Engineer: The surface this nanobody covers is mostly loop, with a little helix, on a Brassica RING-type E3 ubiquitin transferase.

The target sequence: MYRFFFQVPDYLCCNITLEIFRDPVISPSGVTCERAAILEHINKVGKFDPITREKLDPSKLVPNLAIKEAVAAYLERHVWAYKVGS

The starting binder: QVQLVESGGGLVQAGDSLRLACAASGITLSGYIVGWFRQAPGKEREYIARINVGFGYTYYADSVKGRYTISRDNAKNTAYLQMNSLKPEDTANYYCAARDISRQAGSLDDYDYWGQGTQVTVSS

Predicted starting complex, target first:
Amino acid sequence: MYRFFFQVPDYLCCNITLEIFRDPVISPSGVTCERAAILEHINKVGKFDPITREKLDPSKLVPNLAIKEAVAAYLERHVWAYKVGS
Amino acid sequence: QVQLVESGGGLVQAGDSLRLACAASGITLSGYIVGWFRQAPGKEREYIARINVGFGYTYYADSVKGRYTISRDNAKNTAYLQMNSLKPEDTANYYCAARDISRQAGSLDDYDYWGQGTQVTVSS
């Protein structure tokens, strides 16, 4: 089985921005998104979850440390693998 | 029933452009992420691009960044892949796939619905 060191797994990416998480936060509905994307959505359209459309209090957003740690581990592994394989 | 139907493939020469379409029925794509994949003979399927159809955000694999543009037309319930500056190494069967935006994927190819594919062949 080949690994694609330069492709980021979807579970490490925000479903809104489609980019690797930098600051993953969990909404009260249990959905994890990029903090900046949620805050931008709230600023533009109001205090609603951009995915579930339920009312959202931004003070209730909490860091998703599990995903943040998974991203860090992924990047460390792939930076190392890239250096060895190149 | 949900169907994704790719179209727009064909035989072209290096340097040419093609536009692929992914037309959906049975779902409304604005609630989905559409991904484009390709598979060349003897190789594993490669993820190349995706779009959050409702929000319009896009992502491109490095192999196609700058040459491919993904877009959508929500009124036609269709996503598009514009491929410019085509090279022989872009020769592959191209697939679209759709995943509900509220569902977390477990892998790069963890999509709910898949099209049958459209062949793109780039000759020198």
């Amino acid at each position: 089985m080949y690994r694609f060191f330069f492709q980021v797994p979807d579970y490490l990416c925000c479903n809104i921005t489609l980019e690797i998480f930098r600051d993953p936060v969990i909404s009260p509905s249990g959905v994890t998104c990029e903090r900046a994307a949620i805050l931008e959505h709230i600023n533009k359209v109001g205090k609603f979850d951009p995915i579930t459309r339920e009312k959202l209090d931004p003070s209730k957003l909490v860091p998703n440390l599990a995903i943040k740690e998974a991203v860090a581990a992924y990047l460390e592994r792939h930076v190392w693998a890239y250096k060895v394989g190149s | 029933q949900v169907q994704l139907v790719e179209s727009g493939g064909g035989l072209v020469q290096a340097g040419d452009s093609l536009r692929l379409a992914c037309a959906a029925s049975g779902i409304t794509l604005s609630g989905y992420i559409v991904g484009w994949f390709r598979q060349a003979p003897g190789k594993e399927r490669e993820y190349i691009a995706r779009i959050n159809v409702g929000f319009g955000y896009t992502y491109y694999a490095d192999s196609v960044k700058g040459r491919y543009t993904i877009s959508r037309d929500n009124a036609k319930n269709t996503a598009y892949l514009q491929m410019n500056s085509l090279k022989p190494e872009d020769t592959a069967n191209y697939y679209c796939a759709a995943r509900d935006i509220s569902r977390q994927a477990g892998s790069l190819d963890d999509y709910d619905y898949w099209g049958q594919g459209t062949q793109v062949t780039v000759s020198s």

Analyst: All structures and outcomes here are model predictions, not experimental findings. Numbering runs sequentially along each chain, without an antibody scheme. Mutated residues are the binder's, and their partners are the target's. Each mutant is compared with the template, the best design so far.

Engineer: Consider R50Y, N52Q and R99T. In CDR2, R50 and N52 lie against L18 and hydrogen-bond to the target backbone. R50 and CDR3's R99 form salt bridges with D10, and R99 also bonds to N15. Does predicted binding rise, fall or hold?

Analyst: It falls sharply, with no reliable pose. Removing the positive charges beside D10 is a likely cause, though the mutations aren't separated.

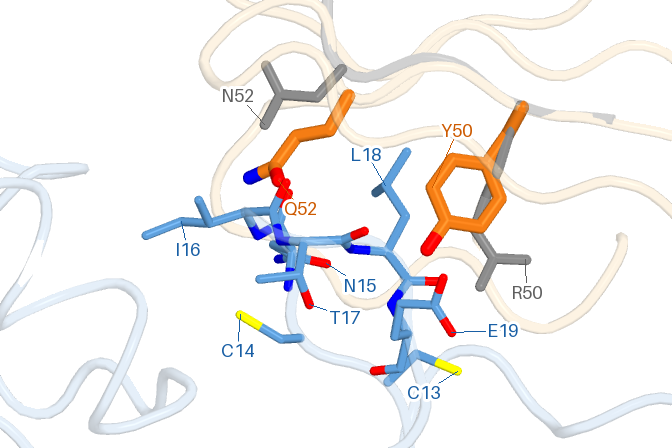
R50Y and N52Q overlaid on the template's pose near target N15 and L18, with old side chains gray, new ones orange and target residues blue. Here and below, any dashes link polar atoms that lie close in one sampled model; the discussion ignores those that don't recur across predictions.

Engineer: Suppose CDR3 carries I101L and Q104T. I101's backbone bonds to N15, while Q104 grazes D10, Y11, C13 and N15. Is this a poorer binder?

Analyst: Yes, it's predicted to be poorer, and its placement is uncertain. The old contacts don't explain why.

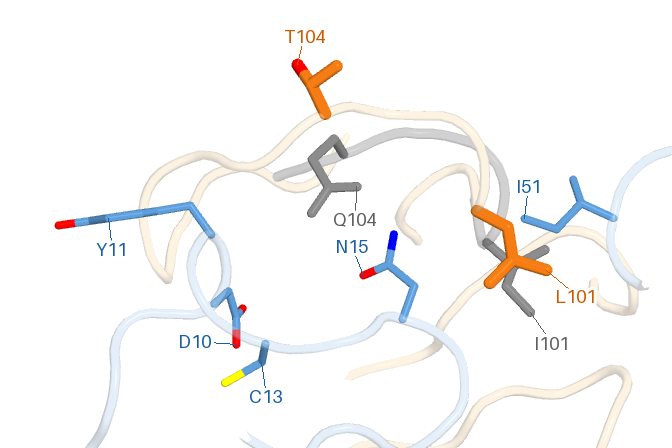
I101L and Q104T near target Y11, N15 and I51.

Engineer: How's binding affected by I101Q with L108R? I101 has that backbone bond, and L108, also in CDR3, rests on P9 and D10.

Analyst: Positively, in the model, so this becomes the template. Q101 keeps the bond and meets I51, while R108 lies against Q7. Binder Q104 now rests on Y11 and bonds to its backbone, and binder Y57 bonds to E40. Polar side chains may suit these edge positions, but neither mutation earns sole credit.

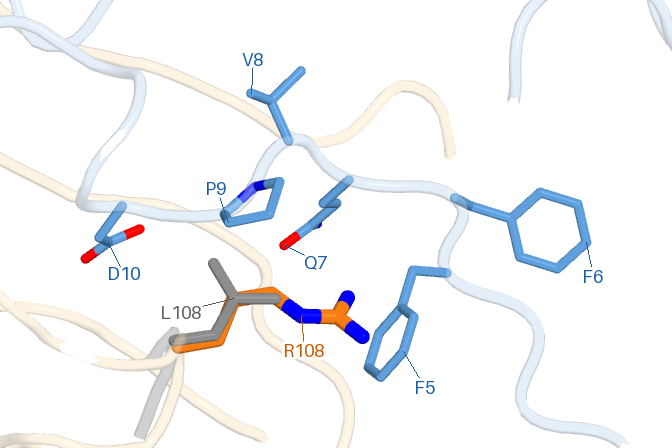
L108R near target Q7, P9 and D10.

Engineer: Would T58L bind weaker or stronger? In CDR2, T58 only brushes T17, L18 and E19.

Analyst: Weaker, the prediction says. Leucine just skims L18, and binder Y59 loses contact with E19, so the extra bulk may disturb its neighbor.

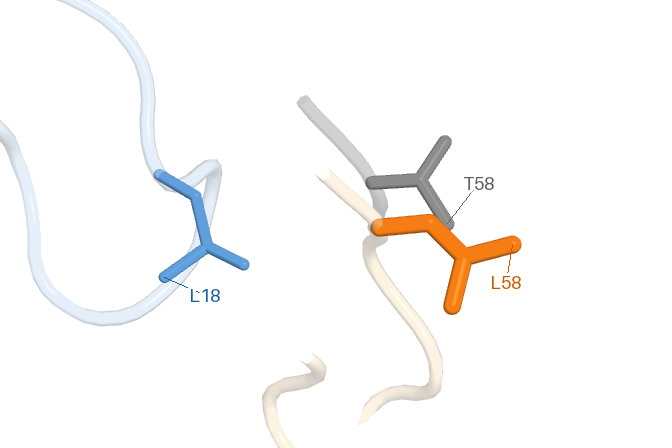
T58L beside target L18.

Engineer: How would I33H change engagement? I33, in CDR1, sits against N15 and L18.

Analyst: It greatly weakens predicted engagement, leaving no dependable pose. A polar ring probably fits poorly where an aliphatic side chain meets L18.

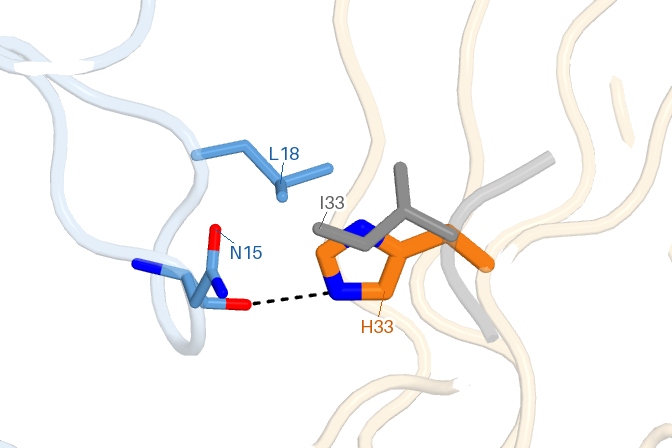
I33H beside target N15 and L18.

Engineer: Take R50W, replacing the arginine that pairs with D10 and holds L18. Does it raise, lower or preserve binding?

Analyst: It lowers predicted binding drastically, and no convincing pose emerges. Like tyrosine earlier, tryptophan offers bulk without charge, which suggests the salt bridge matters.

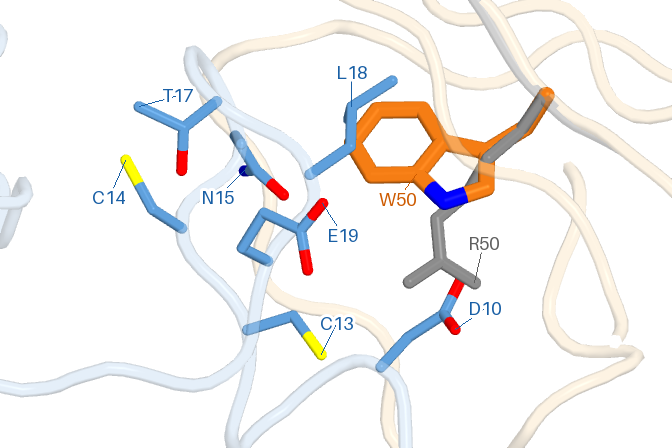
R50W overlaid on the template's pose near target D10 and L18.

Engineer: Suppose we have R103G and Q104N. R103's backbone bonds to N15, and Q104 holds Y11. Does the binder get poorer?

Analyst: Yes, in the prediction. G103 keeps its bond, but N104 only grazes N15, G30 and V31. The pose shifts: binder A105 meets F21 and binder G106 bonds to Y11's backbone, while binder D109 approaches D10. That pairing of negative charges may outweigh the gains.

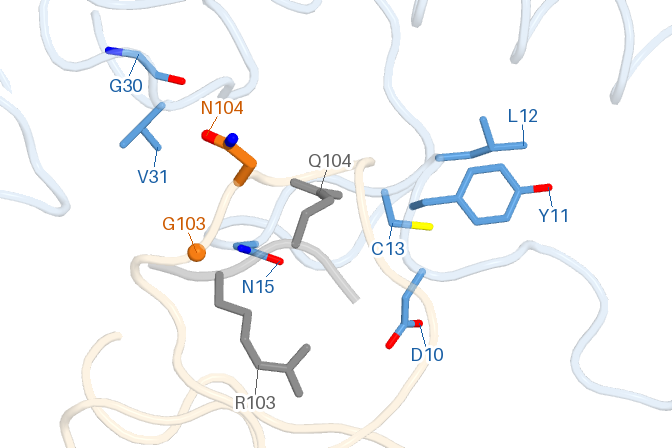
Q104N and R103G near target Y11, N15, G30 and V31.

Engineer: How's binding affected by Q104L alone, at that same Y11 contact?

Analyst: Negatively, as computed. Leucine makes only glancing contact with N15, T32 and I67. Its side chain can't hydrogen-bond to the target backbone, which probably accounts for the loss.

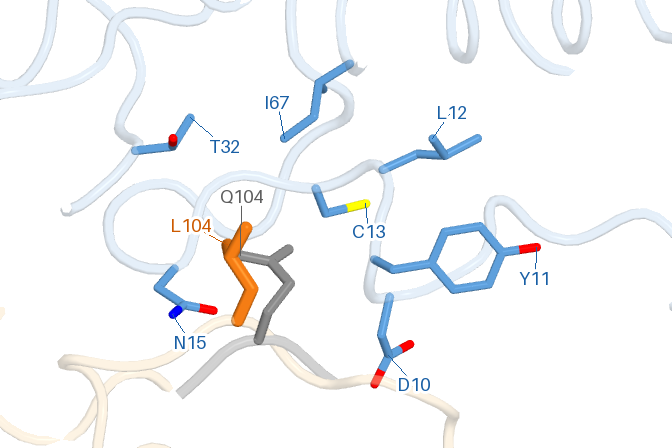
Q104L near target Y11, N15, T32 and I67.

Engineer: In CDR2, F55 lies on I16 and P50. Would F55W bind weaker or stronger?

Analyst: Weaker, by prediction, although tryptophan keeps those partners and reaches H41. The contacts don't explain the drop; the ring may simply be too large.

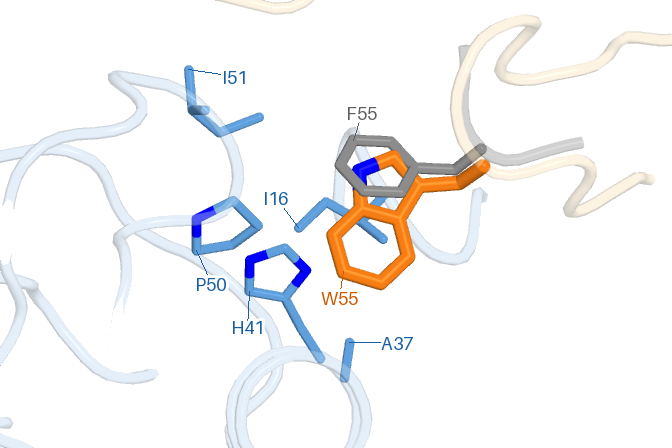
F55W near target I16, H41 and P50.

Engineer: How would Y57L with Y111L change engagement? CDR2's Y57 covers I16 and T17 and bonds to E40, whereas CDR3's Y111 hardly reaches D10.

Analyst: Modelled engagement weakens severely, with no trustworthy pose. Losing Y57's ring and hydroxyl is the likelier cause, but Y111 could be supporting its loop.

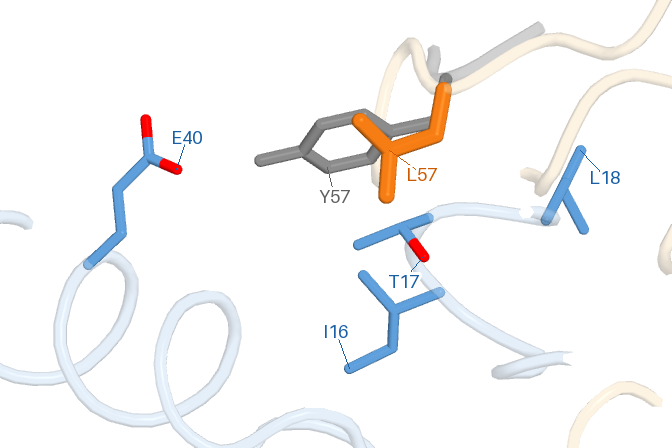
Y57L overlaid on the template's pose near target I16, T17 and E40.

Engineer: Consider S30D, N52Q and R108E. Binder S30, in CDR1, has no stable partner, N52 holds L18 and N15's backbone, and R108 lies against Q7. What happens to binding?

Analyst: It's predicted to drop. D30 skims R53, E108 moves to P9, and binder Y59 leaves E19. Q52 contacts I16 and L18 but loses the backbone bond. That loss, or added negative charge near D10, could be responsible.

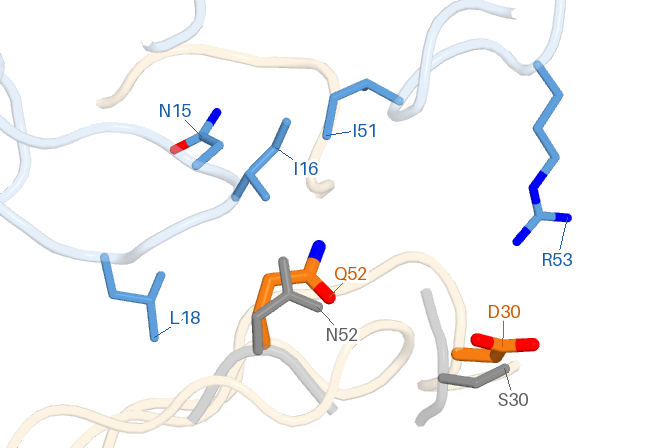
N52Q and S30D near target N15, I16, L18 and R53.

Engineer: Suppose R99K and S102P are present. R99 bonds to D10 and N15, and S102 brushes I51. Is the binder poorer?

Analyst: Yes, much poorer in the model, with no settled pose. Lysine keeps the charge but may not bridge D10 and N15 as arginine does, and proline may distort CDR3.

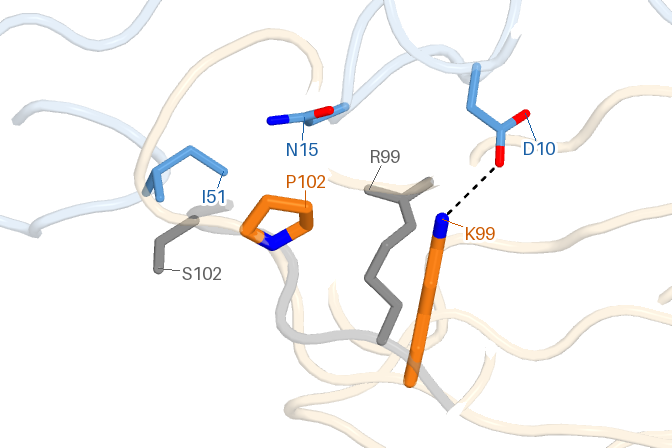
R99K and S102P near target D10, N15 and I51.

Engineer: How's binding affected by N52S and A105S? N52 holds N15 and L18, and CDR3's A105 rests on D10.

Analyst: Negatively, according to the prediction. S52 touches I16 and L18, bonding to I16's backbone instead of N15's, and S105 stays on D10. Binder Y59 loses E19, and binder Q104 loses Y11. Asparagine's length may be what suits N15.

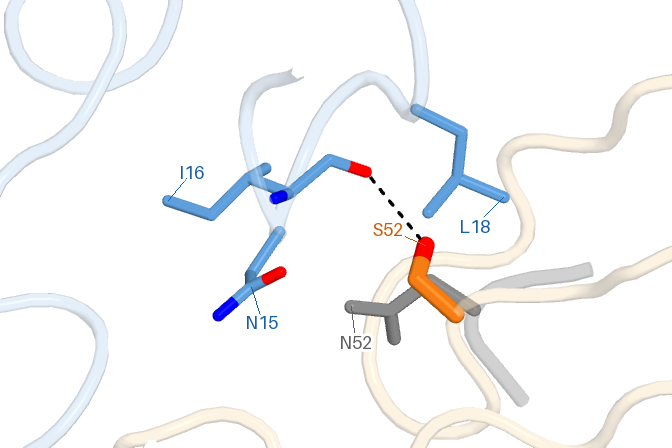
N52S near target N15, I16 and L18.

Engineer: Would D100R with Q101I bind weaker or stronger? In CDR3, D100 has no consistent partner, and Q101 holds N15 and I51.

Analyst: Weaker is the expectation. R100 just grazes N15. I101 keeps the backbone bond and lies against N15 and I51, but binder Q104 loses its bond to Y11, perhaps through a subtle loop shift.

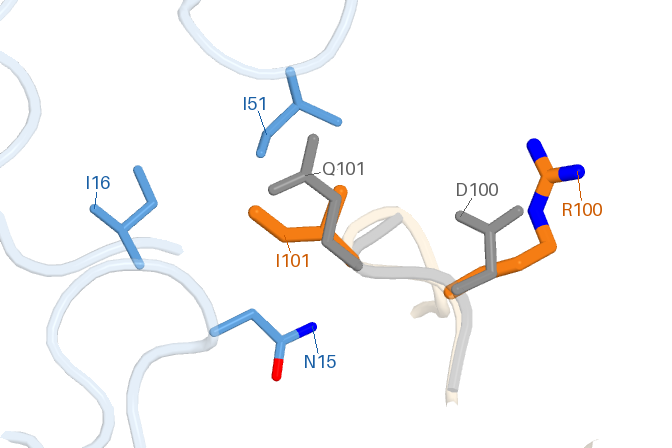
Q101I and D100R near target N15 and I51.

Engineer: How would F55L with A105S change engagement? F55 covers I16 and P50, and A105 rests on D10.

Analyst: Predicted engagement is about unchanged, so the template stays. Both replacements keep their partners, although binder Q104 loses Y11. Position 55 apparently needn't be aromatic, and A105S looks tolerable, pointing toward N52S in the earlier pair.

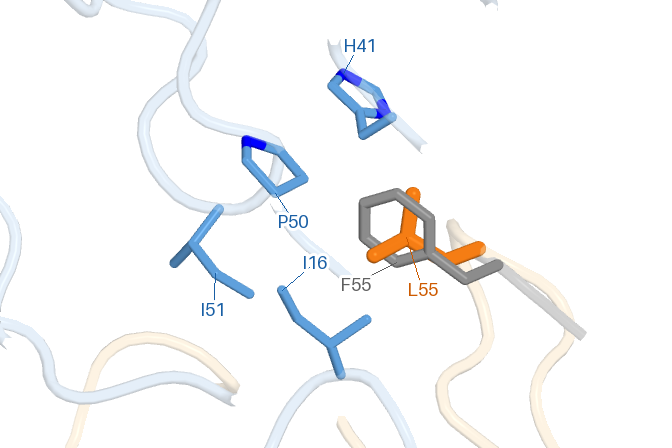
F55L beside target I16 and P50.

Engineer: Consider Q101L, Q104T and A105S, which replace residues touching N15 and I51, Y11, and D10 respectively. Does binding rise, fall or hold?

Analyst: The model has it falling steeply, without a credible pose. L101 with T104 also fares badly in the starting binder, so that pair is suspect.

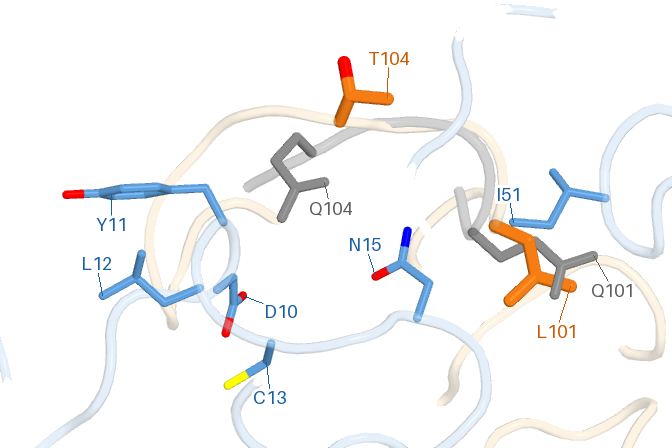
Q104T and Q101L near target Y11, N15 and I51.

Engineer: Suppose we combine T58S, D100S and Q104N. T58 brushes T17 through E19, D100 has no lasting contact, and Q104 holds Y11. Is this a poorer binder?

Analyst: No, it's predicted to be better, and becomes the template. S58 skims L18, S100 skims N15, and N104 bonds to the backbone of G30 and T32. Those bonds may help, but they're absent when N104 accompanies R103G, so context seems to matter.

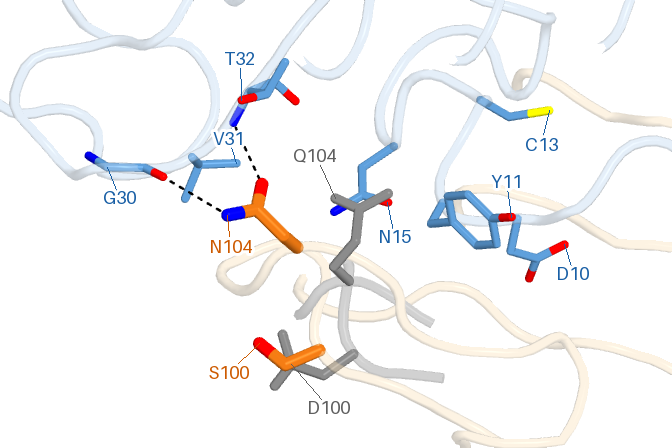
Q104N and D100S near target N15, G30 and T32.

Engineer: How's binding affected by S58T, R103Y and N104Q? S58 grazes L18, R103's backbone bonds to N15, and N104 holds G30 and T32.

Analyst: Negatively, in the model. T58 brushes T17 and L18, and Y103 keeps the backbone bond. Q104 rests on Y11 and bonds to the backbone of D10 and C13, while binder framework residue Y47 loses Q7. Giving up G30 and T32 may be costly, as may losing the arginine.

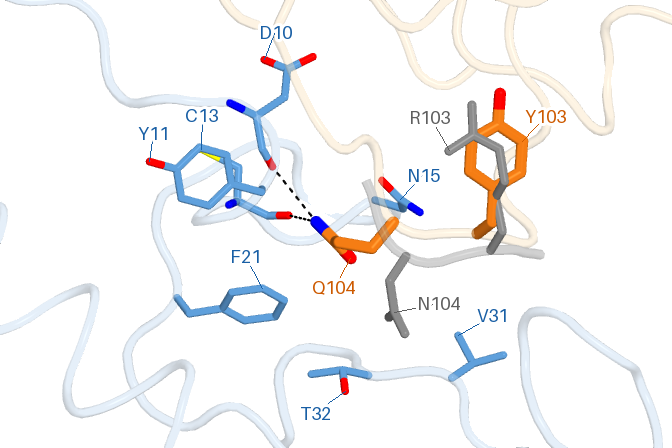
N104Q and R103Y near target D10, Y11, C13 and T32.

Engineer: Would S107G bind weaker or stronger? This CDR3 serine has no regular target contact.

Analyst: Stronger, by prediction, and it's carried forward. G107 only brushes Y11, which explains little. Glycine's flexibility may help neighboring binder G106 make its backbone bond with Y11.

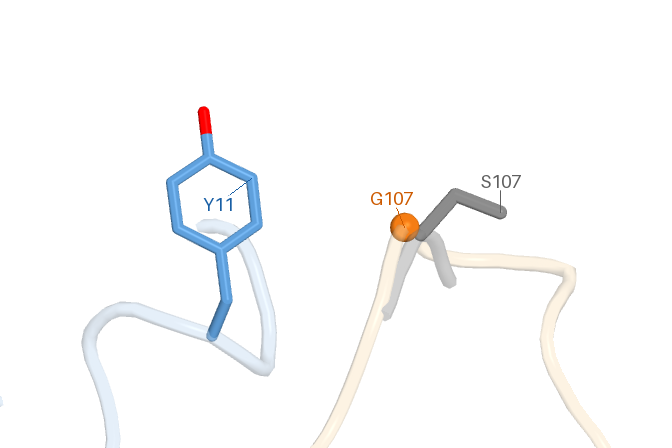
S107G beside target Y11.

Engineer: Which design comes out best overall?

Analyst: That one, with T58S, D100S, I101Q, Q104N, S107G and L108R. It has a confidently modelled interface and is predicted to bind far better than the start.

Its sequence: QVQLVESGGGLVQAGDSLRLACAASGITLSGYIVGWFRQAPGKEREYIARINVGFGYSYYADSVKGRYTISRDNAKNTAYLQMNSLKPEDTANYYCAARSQSRNAGGRDDYDYWGQGTQVTVSS

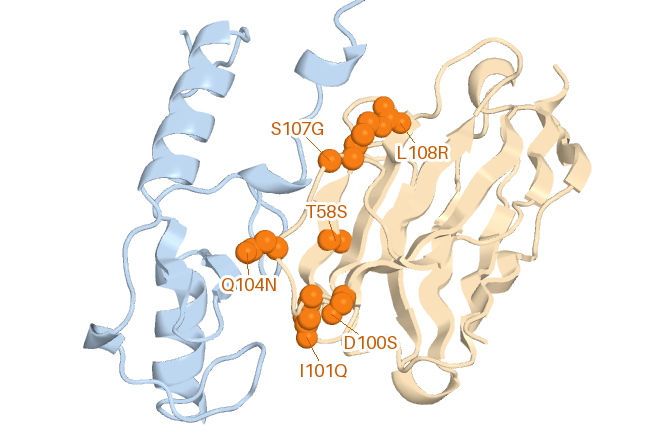
The whole final complex, with the target pale blue, the binder pale orange and side chains that differ from the start as orange spheres.

Engineer: So what does this target want from a binder?

Analyst: The predictions favor arginines at binder positions 50 and 99 facing target D10, with binder Y47 and A105 alongside. Target N15 takes hydrogen bonds from binder N52, R99 and the backbone of Q101 and R103. Hydrophobic cover comes from binder I33 on target L18, Y57 on target I16 and T17, and phenylalanine or leucine at 55 on target I16 and P50. They also favor an amide at binder 104, preferably asparagine reaching the target's G30 and T32 backbone, and glycine at 107.

They disfavor aromatics at binder 50, histidine at 33, tryptophan at 55 and leucine at 58 or 104. With less certainty, they argue against changing N52 or bringing acidic side chains near target D10.